# Substitutions in a minibinder against a CheX-like domain

The target is a bacterial chemotaxis phosphatase CheX-like domain-containing protein: MSQLLQNLKDVTSEIFESMLFLFIEPPQEEVGWNGTGIQSRVRVIGPQTFTVGITVPLALGCQMATNFLGSGDQELTLENVFDALKEVTNVIAGNFVNKLKTGAAYQVQIPEAQPVFLEYGSHRPIKGVMWFEVDGQLIELFIKNG

The starting design is a 72-residue minibinder: PTLLEKYVEQYKILLRKIKNAKDKDERQKYVEEALEVMLEAQKNLTDEEQREFEKKKDEHYERLFVNGNFNF

The predicted pose of the binder on its target:
Amino acid sequence: MSQLLQNLKDVTSEIFESMLFLFIEPPQEEVGWNGTGIQSRVRVIGPQTFTVGITVPLALGCQMATNFLGSGDQELTLENVFDALKEVTNVIAGNFVNKLKTGAAYQVQIPEAQPVFLEYGSHRPIKGVMWFEVDGQLIELFIKNG
Amino acid sequence: PTLLEKYVEQYKILLRKIKNAKDKDERQKYVEEALEVMLEAQKNLTDEEQREFEKKKDEHYERLFVNGNFNF
């Protein structure tokens, strides 16, 4: 695992723990996502332009949204789930940029979240993609150029 | 039919629509609808029913997207 990916993983773990009280663990084996989920992504513009993001199953997204709102009484909607995932990804991106320590200016763009449908793939690994478990649920954490 | 059976059927119909969608916009519409069904199921099913819903959801995905080409 490159230092870049390790930094992204470390930031994500810290944010999941501090904001959501969730713990990211390594998966037992490398697996791909399939079926319906939610992907949240943030573009970062600077000397290198890249996108970071997470893909989670609905159940975990709902848990993240509930934990993000705290003891709030707002009814859980897909909009609330998307908003929570966007904020989490935004904070991850900001902290990840801080770890780059290049002295260069990076601009974190407005996060986007959307439903995704992942189809079973026969090949692994995928560049810039890491898989983790949170409460027995598989999540994707990724970085890509552009 | 039970509430569980209704959600399973709604989800199965949406999976077929996702597979057969004519373009990206139509596909995305059905993916969002499938998420709404999943959210409603999570809200209204017991924990035991939700585990069964998740099992049926995964079984249908496998049937339709992984094994769907030749089902004799």

The site spans target strands carrying Thr36, Ile38 and Pro115 to Phe117, helices carrying Leu58, Cys62 and Leu78, and the adjoining loops. The binder lays helix 2 across this surface, while helices 1 and 3 meet it around target Phe117. All structures here are computed, and every binding outcome is inferred from them rather than measured.

Each mutant is made from, and compared with, the best design so far, called the parent. Substitutions are always in the binder.

## 1. Leu15Trp

Adding Leu15Trp to the binder should make binding weaker. Both side chains reach from helix 1 to target Phe117, but with tryptophan the binder shifts, and its Tyr11 loses a hydrogen bond to target Thr36. The large ring seems to fit only by disturbing other contacts, and leucine stays.

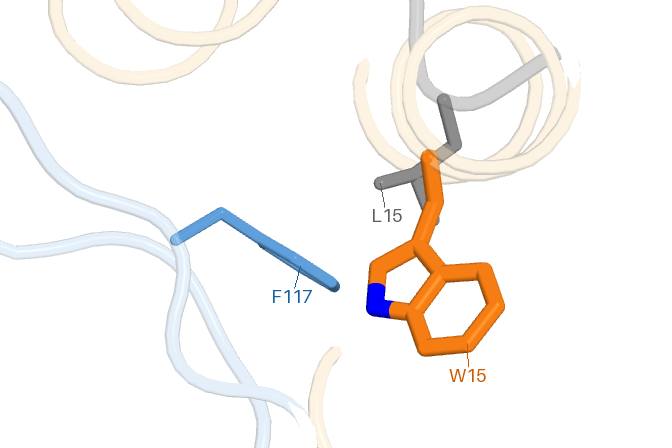
Leu15Trp beside target Phe117, with the old side chain gray, the new one orange and the target blue. Each close-up shows one of several predicted models, with close polar atoms joined by dashes; the discussion ignores those that don't recur across predictions.

## 2. Glu32Phe and Leu35Arg

With Glu32Phe and Leu35Arg present, the binder's hold is predicted to loosen greatly. In the parent's helix 2, Glu32 touches target Pro115, and Leu35 nestles among target Thr36, Ile38, Leu58, Leu78 and Pro115. The mutant cannot be placed reliably and is dropped. Burying a charge in that largely nonpolar pocket is a plausible cause, although neither substitution is tested alone.

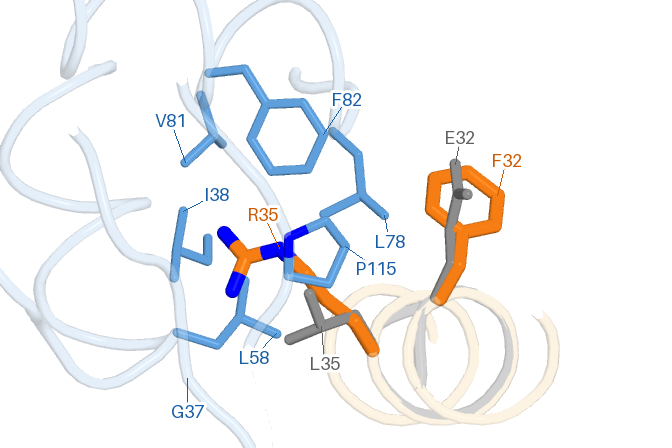
Glu32Phe and Leu35Arg laid onto the parent's pose, near target Ile38, Leu58, Leu78, Phe82 and Pro115.

## 3. Leu35Gly

Leu35Gly probably leaves the binder holding far less tightly, according to the model. Again no dependable bound arrangement emerges. Glycine would empty the pocket between the target's strands and helices, and its flexibility may also weaken helix 2. This single substitution shows the importance of binder Leu35, which is retained.

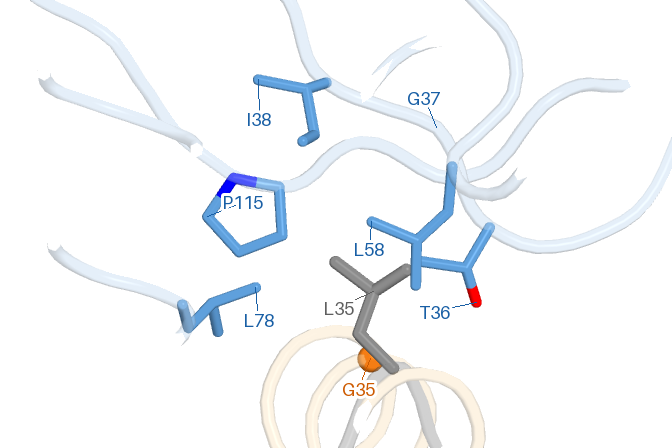
Leu35Gly among target Thr36, Ile38, Leu58, Leu78 and Pro115.

## 4. Val31Thr

In the Val31Thr mutant, binding is expected to increase relative to the parent. Threonine, similar in shape to valine, keeps this helix 2 position against target Pro115, Val116 and Phe117 and also touches target Thr36. Its hydroxyl may suit that partly polar neighbor, though no new hydrogen bond appears, and those from binder Tyr11 and Gln28 drop out. Val31Thr is carried forward.

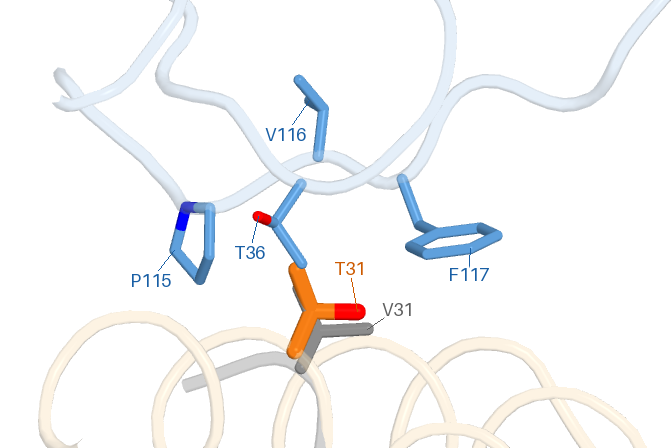
Val31Thr with target Thr36, Pro115, Val116 and Phe117.

## 5. Leu39Val

The Leu39Val mutant's predicted engagement with the target fades. Leu39, on binder helix 2, rests against target Thr77 and Leu78. Valine keeps these neighbors and adds target Leu58 and Leu76, while binder Thr31 loses target Thr36. The contacts alone do not explain the loss; valine's poorer helix propensity may contribute. Leucine stays.

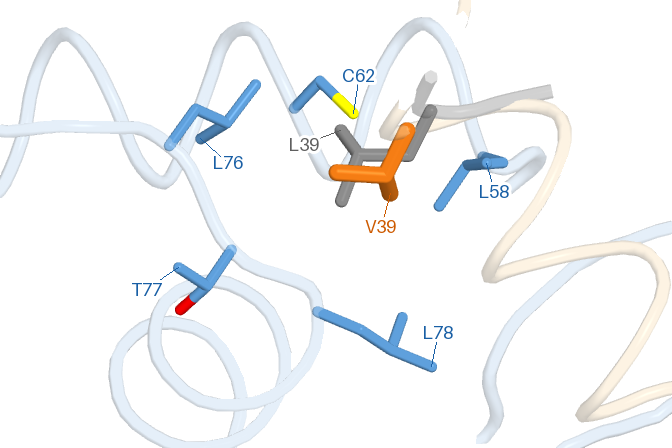
Leu39Val near target Leu58, Leu76, Thr77 and Leu78.

## 6. Ala34Ser and Leu39Arg

The computed outcome of Ala34Ser with Leu39Arg is a large loss of binding. In the parent, Ala34 only grazes target Thr36, while Leu39 lies against target Thr77 and Leu78. The mutant has no trustworthy placement and is discarded. A charge may be unwelcome beside target Leu78, but serine could also destabilize helix 2.

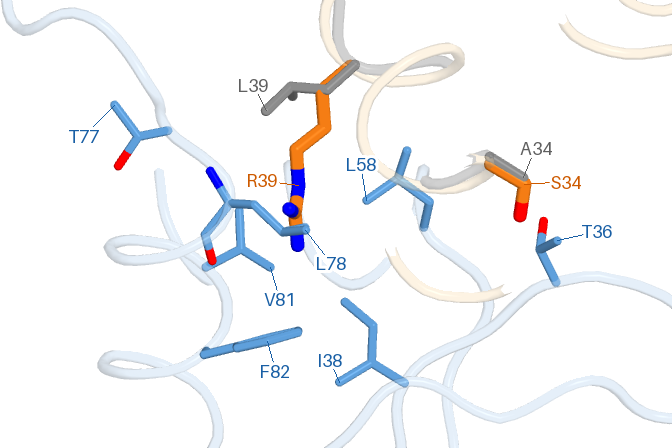
Ala34Ser and Leu39Arg laid onto the parent's pose, near target Thr36, Leu58, Thr77 and Leu78.

## 7. Arg27Gln and Leu39Ile

Adding Arg27Gln and Leu39Ile should make binding weaker. Gln27, early in binder helix 2, still touches target Phe117 but cannot form arginine's salt bridge with target Glu119. Binder Ile39 trades target Thr77 for Leu58 and, like valine, branches close to the backbone. Either the lost charge or the altered shape could be responsible, and neither is kept.

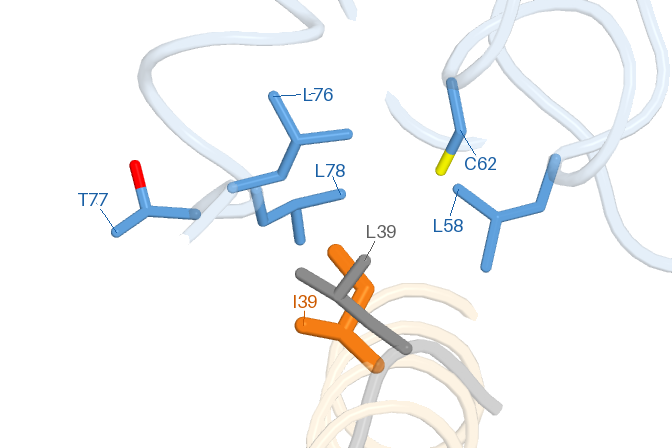
Leu39Ile near target Leu58, Leu76, Thr77 and Leu78.

## 8. Arg27Lys and Glu32Tyr

Provided Arg27Lys and Glu32Tyr are present, the binder's hold is predicted to tighten. Where glutamate touches only target Pro115, tyrosine also covers target Leu78 and Phe82, a nonpolar patch suited to a ring. Lysine stays against target Phe117; the salt bridge to target Glu119 is absent here, though it returns in later models. The broader packing may explain the gain, but the substitutions are not separated. Both are carried forward.

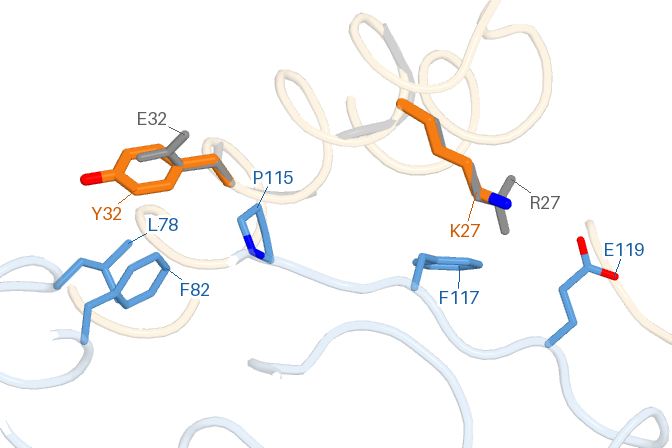
Arg27Lys and Glu32Tyr with target Leu78, Phe82, Pro115, Phe117 and Glu119.

## 9. Met38Glu

Met38Glu probably leaves the binder holding more tightly, as modelled. Methionine, on helix 2, lies against target Thr36 and Leu58. Glutamate preserves the leucine contact and forms a hydrogen bond with the threonine. A short hydrocarbon stem ending in an acceptor appears to match this mixed surface, and Met38Glu joins the parent.

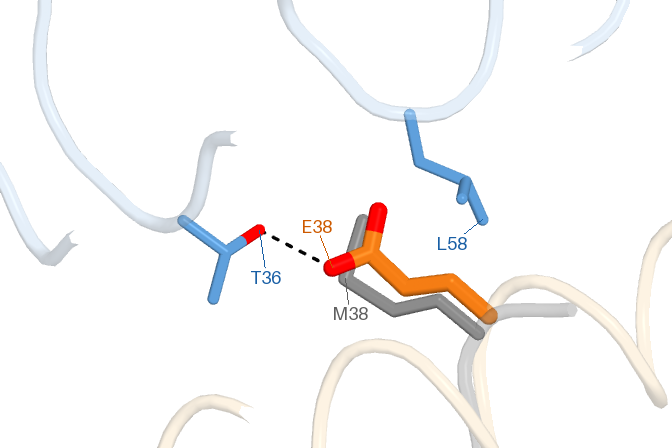
Met38Glu beside target Thr36 and Leu58.

## 10. Tyr61Phe and Phe65Ile

Once Tyr61Phe and Phe65Ile are introduced in helix 3, binding is expected to decrease. Binder Phe61 still meets target Asn34, Gly35 and Phe117 but, lacking a hydroxyl, loses the hydrogen bond to the backbone of target Tyr120. Binder Ile65 leaves target Phe117 and Glu119 for Asn34, and binder Lys27 loses its salt bridge. Either substitution could account for the decline, so both original residues remain.

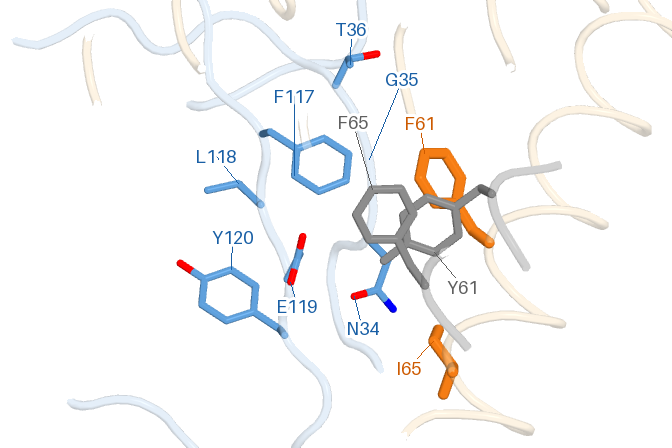
Tyr61Phe and Phe65Ile near target Asn34, Gly35, Phe117, Glu119 and Tyr120.

## 11. Gln42Leu

The Gln42Leu mutant's modelled engagement remains steady. Late in helix 2, glutamine and leucine each lean on target Cys62. Making this contact more hydrophobic apparently offers little, and the parent keeps glutamine.

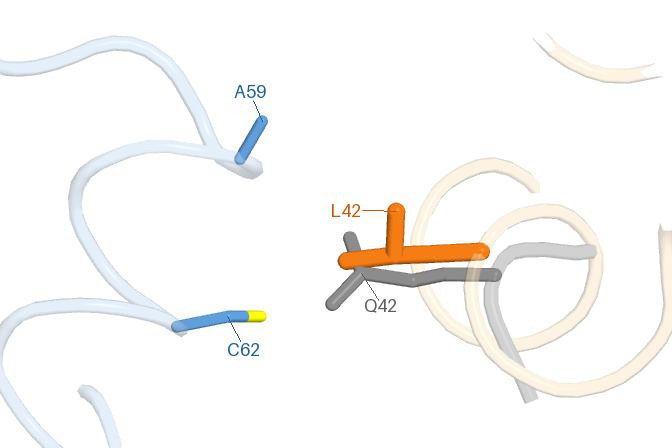
Gln42Leu near target Ala59 and Cys62.

## 12. Val66Ile

The predicted outcome of Val66Ile is no real change in binding. Neither residue makes a lasting contact with the target from this helix 3 position, so the extra carbon presumably has nothing to engage. Valine stays.

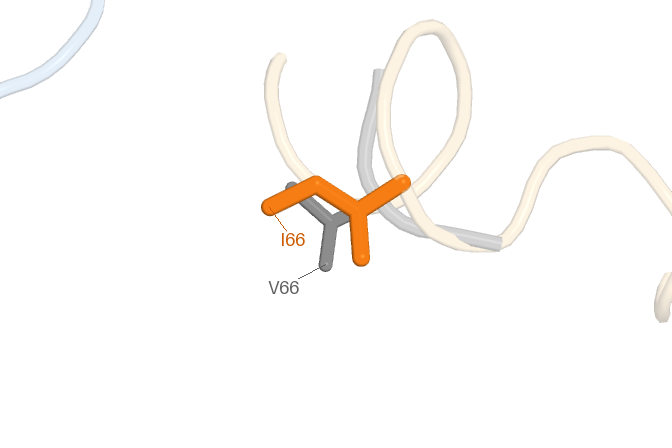
Val66Ile, with no target residue close enough to be drawn.

## 13. Gln42Arg

Adding Gln42Arg to the binder should make binding tighter. Arginine maintains the contact with target Cys62 and extends to a salt bridge with target Asp73. Next door, binder Lys43 gives up its salt bridge to target Glu75, settles against target Asp73 and Gln74, and makes a backbone hydrogen bond to the latter. Reach and positive charge seem to supply what leucine cannot. Gln42Arg is carried forward.

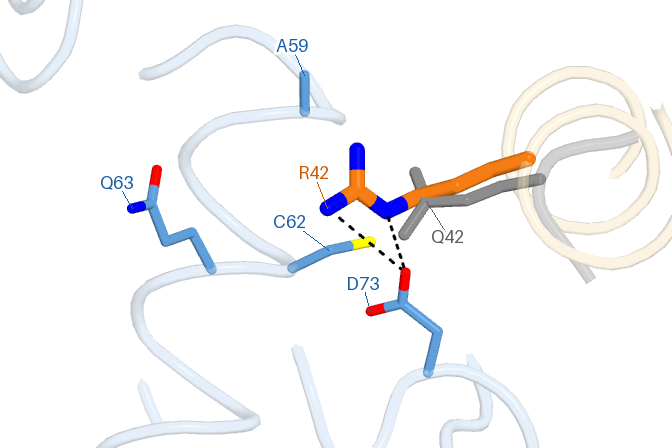
Gln42Arg with target Ala59, Cys62, Gln63 and Asp73.

## 14. Arg42Asn

With Arg42Asn present, the binder's hold is expected to loosen. The short, neutral asparagine scarcely reaches target Cys62 and loses target Asp73, while the new contacts of binder Lys43 disappear. This supports the inference that the position benefits from a long cation, and arginine is retained.

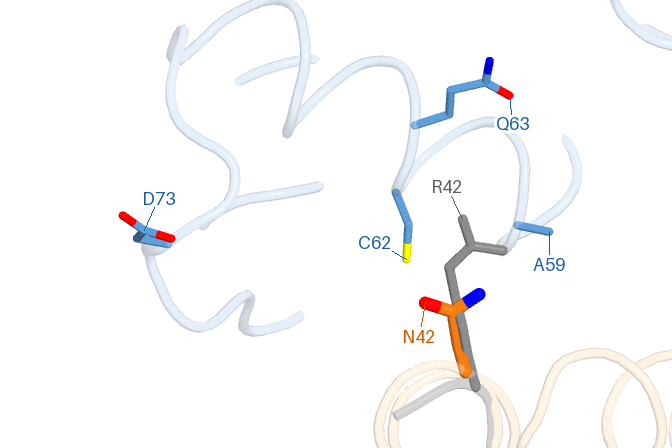
Arg42Asn with target Ala59, Cys62, Gln63 and Asp73.

## 15. Tyr32Gly and Glu38Ile

Together, Tyr32Gly and Glu38Ile are predicted to leave the binder holding far less tightly. Glycine loses target Phe82 and only brushes target Leu78 and Pro115. Isoleucine touches target Thr36 and Leu58 but cannot replace glutamate's hydrogen bond. Lost packing, lost polarity and a more flexible helix may all contribute, and the pair is rejected.

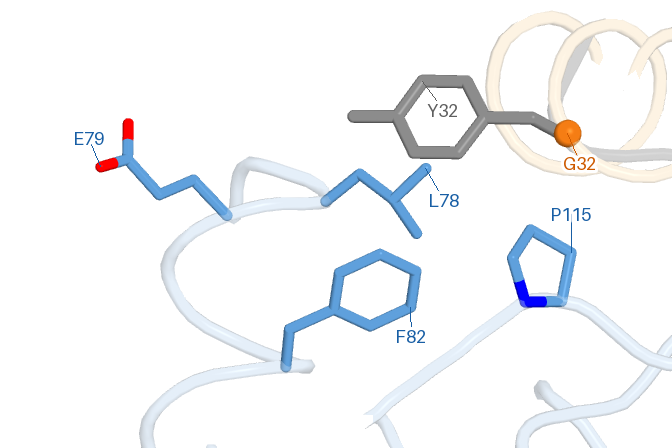
Tyr32Gly near target Leu78, Glu79, Phe82 and Pro115.

## 16. Tyr32Met

In the Tyr32Met mutant, binding is expected to stay level with the parent. Methionine spans target Leu78, Phe82 and Pro115 just as tyrosine does, suggesting that this patch needs nonpolar coverage and can do without an aromatic ring. With nothing gained, tyrosine stays.

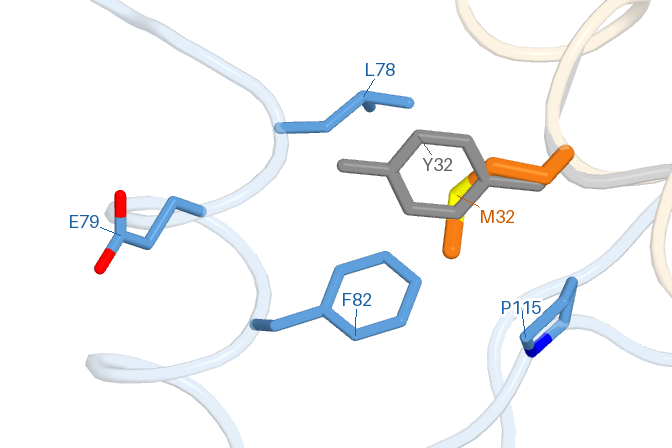
Tyr32Met near target Leu78, Glu79, Phe82 and Pro115.

## 17. Gln28Glu

The Gln28Glu mutant's engagement likely remains steady, by the prediction. Glutamine, on helix 2, forms a hydrogen bond with target Gln114, whereas glutamate rests on target Pro115. Either that bond contributes little or the new contact offsets its loss. The parent is unchanged.

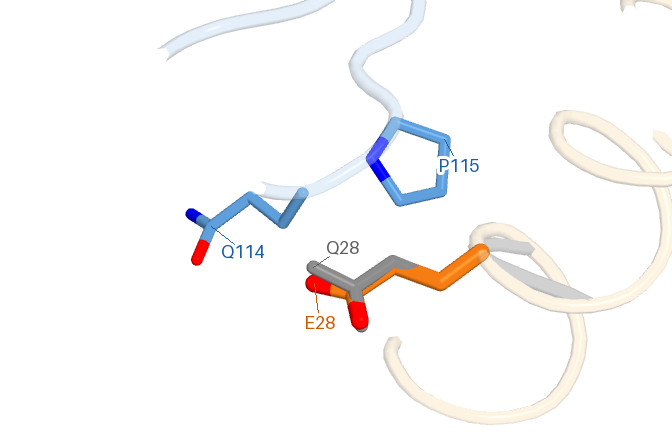
Gln28Glu beside target Gln114 and Pro115.

## 18. Glu38Phe

The computed outcome of Glu38Phe is a large loss of binding. The ring lies against target Leu58, Ala59 and Cys62, but the hydrogen bond to target Thr36 is gone. Binder Leu35 also loses target Ile38, and binder Lys43 loses contacts at target Asp73 and Gln74. The added bulk may unsettle helix 2 along the site, and glutamate stays.

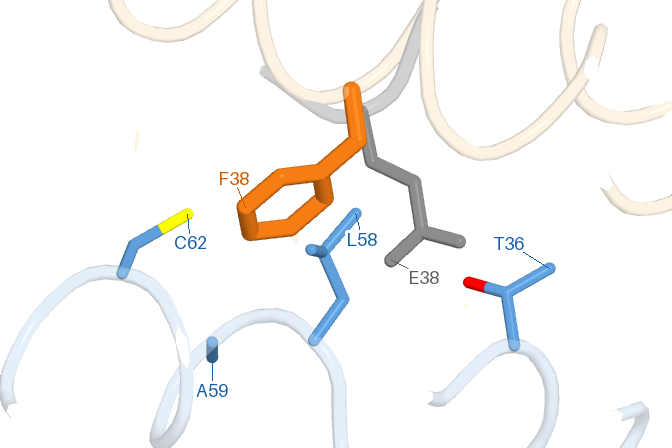
Glu38Phe among target Thr36, Leu58, Ala59 and Cys62.

## 19. Glu38Arg

Adding Glu38Arg to the binder should make binding weaker. Arginine still touches target Leu58 and bonds to both the side chain and backbone of target Thr36. However, binder Tyr11 loses the bond to that threonine, which it has regained in the parent, and binder Arg42 and Lys43 lose packing against target Asp73. A hydrogen bond alone seems insufficient; size or a positive charge near binder Arg42 may interfere. Glutamate is kept.

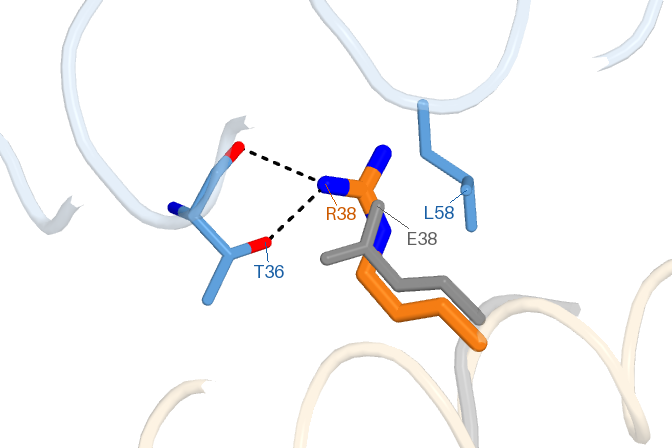
Glu38Arg beside target Thr36 and Leu58.

## The final design

The best design is mutant 13, which carries Arg27Lys, Val31Thr, Glu32Tyr, Met38Glu and Gln42Arg. Its interface is modelled with confidence, and it is predicted to bind far better than the starting design.

Its sequence is: PTLLEKYVEQYKILLRKIKNAKDKDEKQKYTYEALEVELEARKNLTDEEQREFEKKKDEHYERLFVNGNFNF

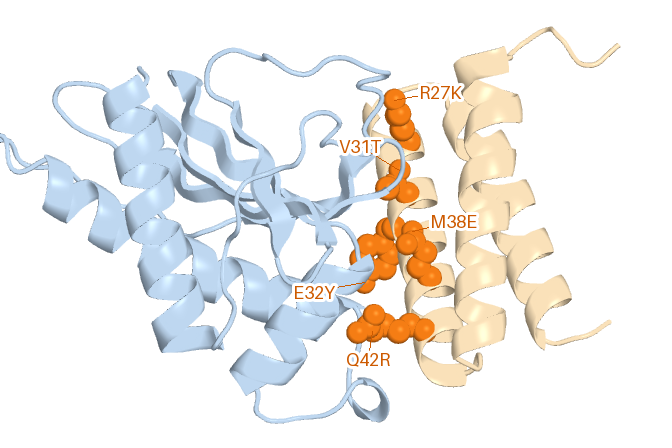
The final complex, with the target pale blue, the binder pale orange and side chains that differ from the start as orange spheres.

## What this target wants from a binder

The predictions favor a helix with a nonpolar center and well-matched polar residues alongside. Binder Leu35 fills the pocket lined by target Ile38, Leu58, Leu78 and Pro115, and binder Leu39 continues the packing at target Thr77 and Leu78. Binder position 32 suits a large side chain, tyrosine or methionine, that reaches target Phe82.

Around this center, the favored binder residues are threonine at 31, glutamate at 38 to bond with target Thr36, and arginine at 42 to pair with target Asp73. A positive residue at 27 and the aromatic Tyr61 and Phe65 appear to suit the surface around target Phe117 and Glu119, although that evidence comes from paired substitutions. Binder positions 28 and 66 tolerate the conservative changes tried.

The predictions argue against glycine at binder position 35, valine at 39, tryptophan at 15, asparagine at 42, and phenylalanine or arginine at 38. With less certainty, they also disfavor arginine at 35 or 39, isoleucine at 38 or 39, and glycine at 32. New contacts are no guarantee of better predicted binding, so each substitution must be judged by its effect on the whole interface.